A binder at this site has to cover exposed hydrophobic side chains while also satisfying the arginines, asparagines and backbone groups scattered among them. Shielding a nonpolar surface from water is generally favorable, but burying a polar group without a partner is costly. The target is a MoaD/ThiS family protein from Methanomicrobia, and the binder is a nanobody.

Target sequence: MKRSRKMKVTVKTFATLRQFIDKESRVDVEPGTTTGKLLEMLVAAHPGLRNELFDETGELHKYVNILKNGRNIHFIEGLETVLEEDDLIAIFPPSGGG

Starting nanobody: EVQLVESGGGLVQPGGSLRLSCAASGFTFDIVYESWVRQAPGKGLEWVADINHDSGNKYYVDSVKGRFTISRDNAKKSLYLQMNSLRAEDTAVYYCARLEVDEEKDEVRNHRGQGTLVTVSS

Predicted starting complex, target first:
């Protein structure tokens, strides 16, 4: 199971997300891992993130912004965006709880 | 607090041009990211163009590359979208959106205006 090399990405978080996960983390991922899979991995490691990132239906909150190297993933393939070695993934929560 | 107001929409013939503006009122945090998002009749949201404030890098959806230009006046904190060579499929309500951060307070704000209608028709 070590035939393929794992990649590393850096995850930066902001605001209320920092209550549940360090503001900056290096994360090992398999080649081909998508942004959506990364979020699932982060929620699995830090369960408090679930409600910050996903709504009651399991969809990503409308105002959660995810930037891959400064580019909003909406301009790529959204949650299906494939991660690359040394990517910087910045995750911003929705504006407040209201 | 902060309100975003889009303007500059209207009725234009194919091949024409429009310039959309987005102005903000109220206090702002540090701006990280701004974008134009559109919604065509009966369709979902489509991110059209964005600008990252740290790098100044701009990105566009493929269907508007070469025709639309996003820009910003930092002194006025205003965002613009220059739309040239307009096509019928560009018909939509256009919204500006802004992501702001206050690092000292660990706060994030996401704003979207009420939109401005662009209709491209003969």

All structures and effects on binding described here are computed predictions and may be mistaken. Numbering is sequential along each chain rather than by an antibody scheme. Mutations are always in the binder, and each variant is built on and compared with the best design so far.

## Variant 1: positions 50 and 106

D50→V/D106→W is predicted to destabilize the complex greatly. In the starting binder, D50 in CDR2 lies against target F75, while D106 in CDR3 touches target A15 and forms a salt bridge with target R18. The variant cannot be placed reliably, so its contacts are unknown. Losing the salt bridge is one plausible cost.

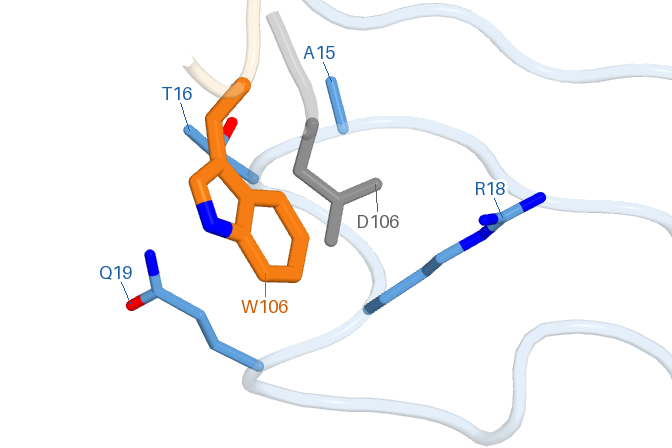
D106→W near target A15 and R18, with the old side chain in gray, the new one in orange and target residues in blue. In every panel, a dashed line is a polar contact in that particular model; a bond that most other predictions lack is treated as absent in the text.

## Variant 2: positions 50 and 110

With D50→F/N110→F, the modelled interaction gets weaker. Binder N110 in CDR3 originally hydrogen-bonds to the target's N65 and to the backbone of its Y63 and P93. A phenyl ring cannot make those bonds, but without a dependable structure the loss cannot be traced to either mutation.

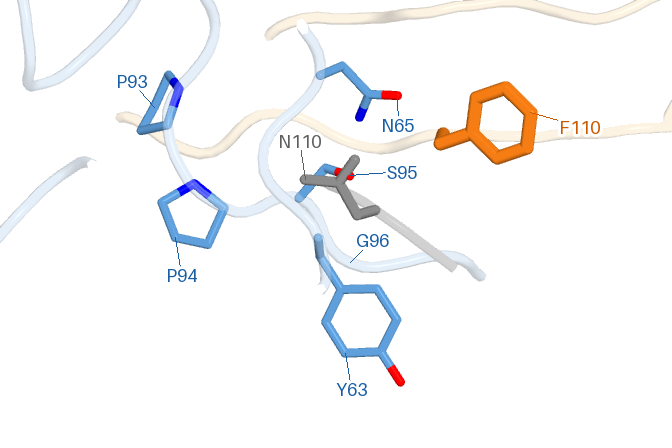
N110→F among target Y63, N65, P93 and S95.

## Variant 3: positions 101 and 102

V101→Y/D102→S, both in CDR3, improves the modelled interface. The valine rests on target F92, whereas the tyrosine meets target F14 and hydrogen-bonds to target R18, which loses its salt bridge to binder E103. A ring tipped with a hydroxyl seems suited to this mixed patch. Position 102 makes no lasting contact in either form, though it could act indirectly. Both mutations are carried forward.

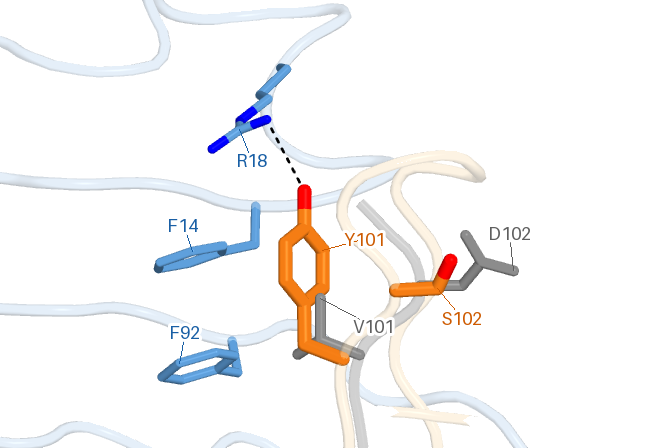
V101→Y/D102→S with target F14, R18 and F92.

## Variant 4: positions 59 and 106

The modelled interface deteriorates sharply with Y59→R/D106→V. In the best design so far, Y59 in CDR2 leans on target R71, and D106 both pairs with target R18 and hydrogen-bonds to the backbone of target A15. No reliable arrangement emerges for the variant, perhaps because it adds positive charge near one arginine and removes negative charge from beside another.

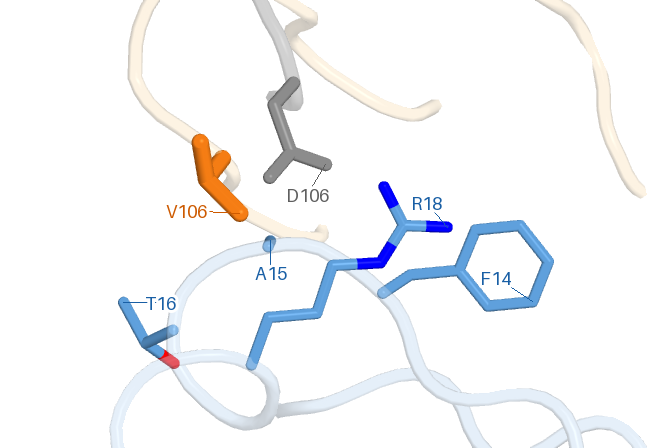
D106→V near target A15 and R18, with the variant laid onto the earlier design's pose.

## Variant 5: positions 106 and 110

D106→M/N110→H is predicted to destabilize the complex. The histidine keeps the hydrogen bond to target N65 and adds contacts with target Y63 and S95, and binder E103 regains its salt bridge to target R18. The methionine, however, only rests against target A15. The gains apparently fail to repay the loss of the aspartate's polar bonds.

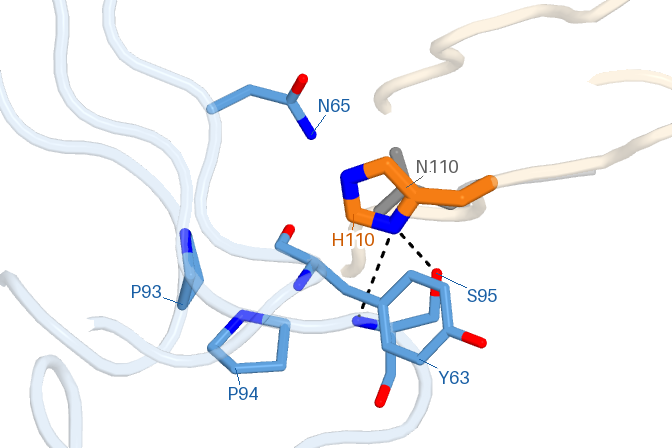
N110→H beside target Y63, N65 and S95.

## Variant 6: positions 50 and 99

After D50→Y/L99→Y, the modelled interaction gets much weaker. Beforehand, binder D50 touches target F75, and L99 in CDR3 sits against target N65 and F92. The larger rings may not fit these spaces, although the variant's placement is too uncertain to show it.

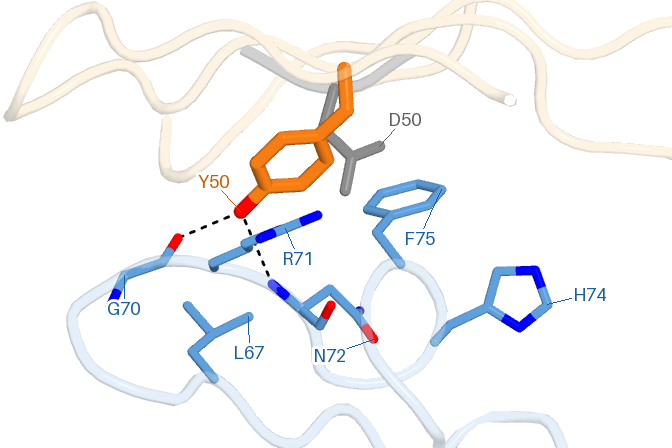
D50→Y near target R71, N72, H74 and F75.

## Variant 7: positions 52 and 101

N52→D/Y101→E makes the modelled interface deteriorate severely. Binder N52 in CDR2 hydrogen-bonds to the backbone of target G70, which the aspartate hardly reaches. An amide can donate a hydrogen bond and a carboxylate cannot, which may explain the difference. Binder E101 still touches target F14 but, despite its charge, does not replace the tyrosine's bond to target R18.

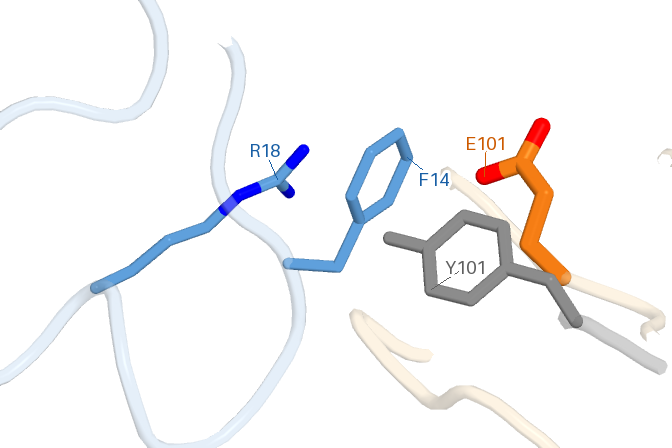
Y101→E with target F14 and R18.

## Variant 8: positions 99 and 106

The modelled interaction gets weaker with L99→I/D106→A. Isoleucine keeps the leucine's partners, target N65 and F92, while alanine gives up the salt bridge and backbone hydrogen bond and only grazes target A15. Position 106 is the likelier cause, though binder Y33 in CDR1 also loses its hold on target N65.

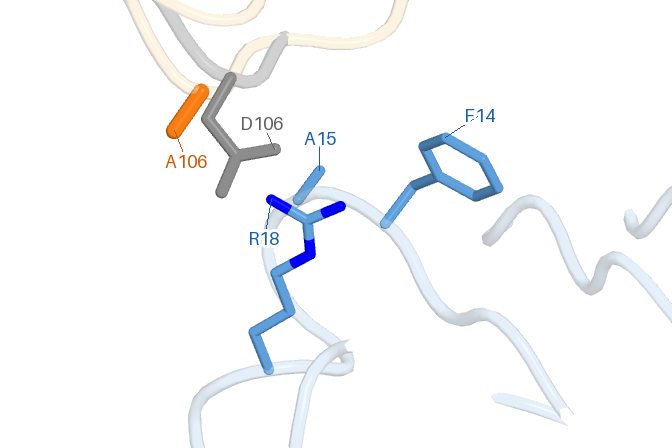
D106→A beside target F14, A15 and R18.

## Variant 9: positions 99 and 106 again

L99→I/D106→S is predicted to destabilize the complex. Isoleucine again keeps the same partners, and serine scarcely meets target A15. Binder E103 pairs with target R18 and binder N110 bonds to target S95, while binder Y33 loses its hydrogen bonds to target N65 and N72. A small polar group seems to be no substitute for the carboxylate at 106.

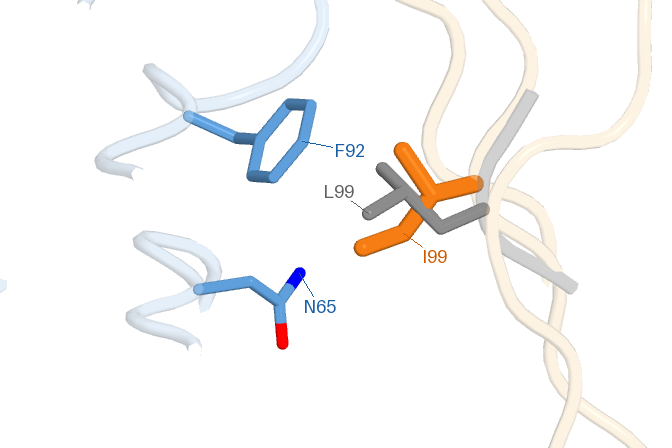
L99→I with target N65 and F92.

## Variant 10: positions 106 and 109

With D106→V/R109→Y, the modelled interface deteriorates. Neither new side chain holds a contact with the target. Binder R109 in CDR3 only brushes target S95 to begin with, so the lost bonds from the aspartate to target A15 and R18 are the more probable cost.

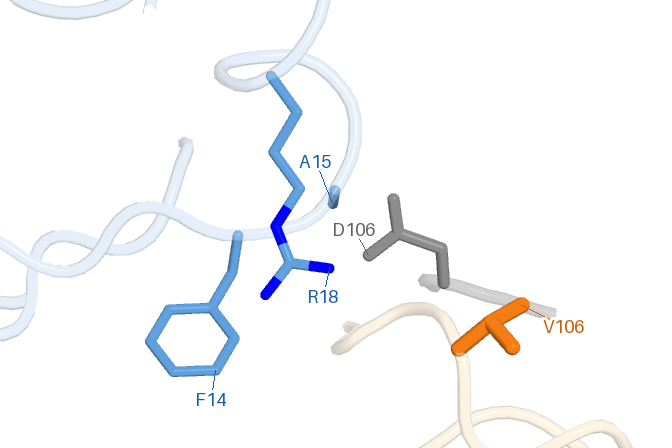
D106→V near target F14, A15 and R18.

## Variant 11: positions 32 and 50

V32→W/D50→L is predicted to destabilize the complex severely. Binder V32 in CDR1 normally touches target F92, and tryptophan may be too bulky there. Leucine might seem a better neighbor for target F75 than aspartate, but the variant has no trustworthy structure in which to examine either idea.

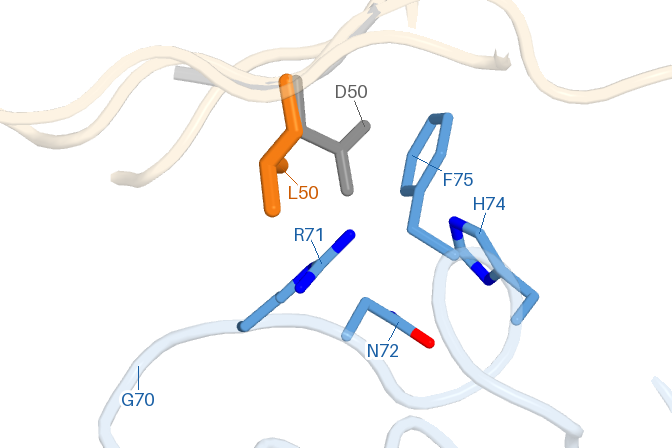
D50→L near target N72, H74 and F75, with the variant laid onto the earlier design's pose.

## Variant 12: positions 59 and 101

Y59→R/Y101→M weakens the modelled interaction. The new arginine lies against target R71 and F75, bringing two positive charges close together. The methionine keeps contact with target F14 but lacks the hydrogen bond to target R18. Both changes could contribute, as could the contacts lost by binder V32 and Y33.

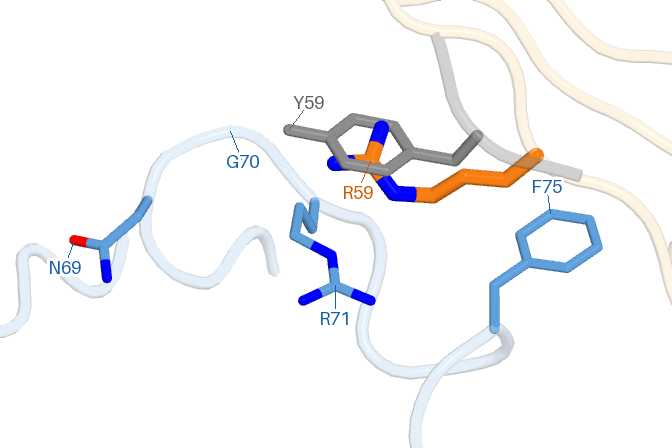
Y59→R beside target R71 and F75.

## Variant 13: positions 99 and 108

The modelled interaction gets far weaker with L99→N/V108→Y. Both original CDR3 side chains help cover target F92, and the variant finds no well-defined position. Making one polar and the other bulky may spoil the fit around that ring.

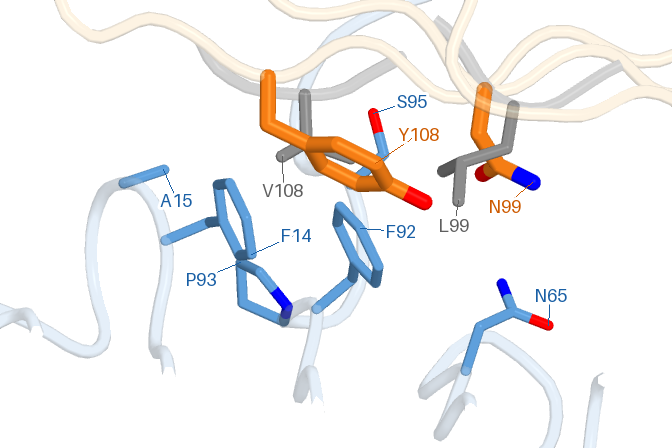
L99→N/V108→Y with target N65, F92 and P93.

## Variant 14: positions 106 and 108

D106→L/V108→T is predicted to destabilize the complex. The threonine stays on target F92 and adds hydrogen bonds to target P93 and S95, but the leucine touches only target A15. The binder also shifts, separating its framework W47 from target H74 and breaking the bond from its N52 to target G70. The new hydrogen bonds seem insufficient to offset these losses and the missing salt bridge.

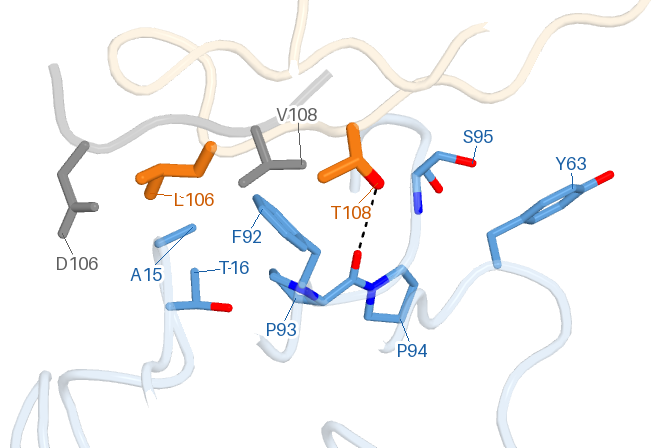
D106→L/V108→T among target A15, F92, P93 and S95.

## Variant 15: positions 50 and 59

With D50→T/Y59→F, the modelled interface deteriorates greatly. The binder moves, so that position 50 leaves target F75 to hydrogen-bond with the backbone of target G70, and position 59 leaves target R71 for target N69 and G70. The original pair may help hold CDR2 in register.

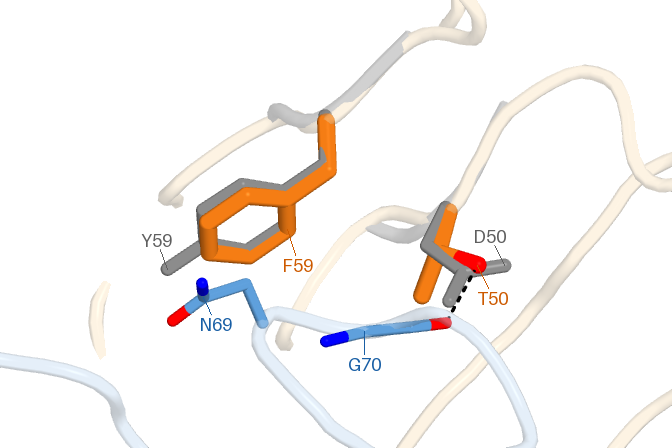
D50→T/Y59→F near target N69 and G70, with the old binder laid onto the new pose.

## Variant 16: positions 33 and 109

Y33→T/R109→E is predicted to stabilize the complex greatly. The tyrosine hydrogen-bonds to target N65 and N72 and rests on target L67, whereas the threonine merely grazes that leucine. Position 109 only brushes target S95 before and after. These contacts do not explain the gain. Relief of crowding or a more suitable overall charge is possible, but neither mutation is tested alone. Both are kept.

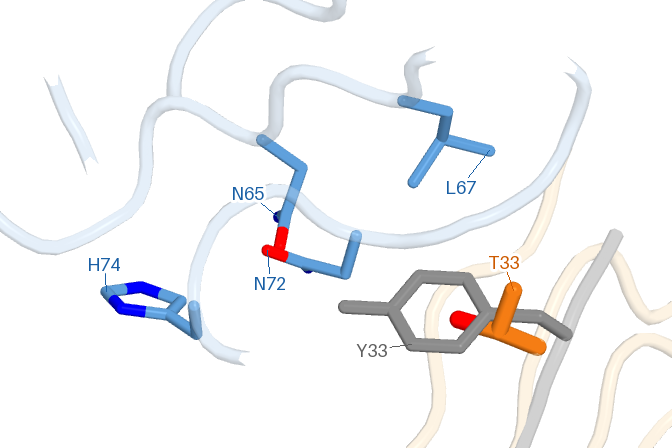
Y33→T with target N65, L67, N72 and H74.

## What the target asks of a binder

The best design overall is variant 16, which carries Y33→T/V101→Y/D102→S/R109→E and has a much stronger modelled interaction than the starting nanobody.

Final sequence: EVQLVESGGGLVQPGGSLRLSCAASGFTFDIVTESWVRQAPGKGLEWVADINHDSGNKYYVDSVKGRFTISRDNAKKSLYLQMNSLRAEDTAVYYCARLEYSEEKDEVENHRGQGTLVTVSS

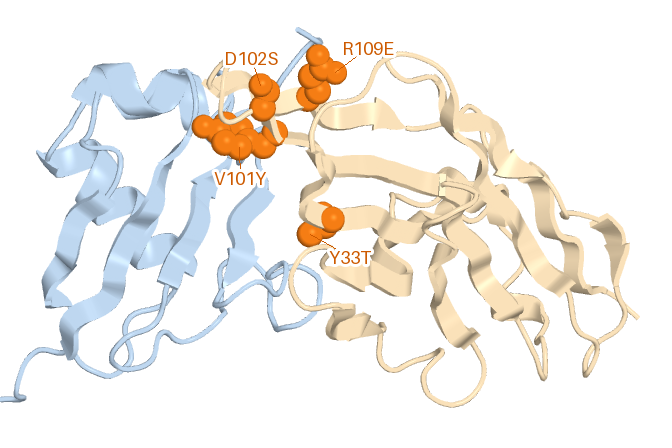
The whole final complex, with the target in pale blue, the binder in pale orange and side chains that differ from the start as orange spheres.

The predictions favor compact nonpolar side chains around target F92, supplied by binder V32, L99 and V108, and a tyrosine at 101 against target F14. That tyrosine's hydrogen bond to target R18 is absent from the final model. Around target R71, H74 and F75, they favor keeping the binder's aromatic W47 and Y59 together with D50, although the contacts do not reveal why an aspartate would be preferred there.

For the polar groups, the favored design has an aspartate at 106 to engage target R18 and the backbone of target A15. Every variant that replaces it fares worse, though always with a second mutation present. Binder N52 offers an amide to the backbone of target G70, and binder N110 offers another to target N65 and the backbone of target Y63. A small threonine at 33 and a glutamate at 109 are favored as a pair.

With the same caution about paired mutations, the predictions argue against bulky rings at binder positions 32, 50, 99 and 108, acids at 52 and 101, a positive charge at 59, and any neutral replacement tried at 106.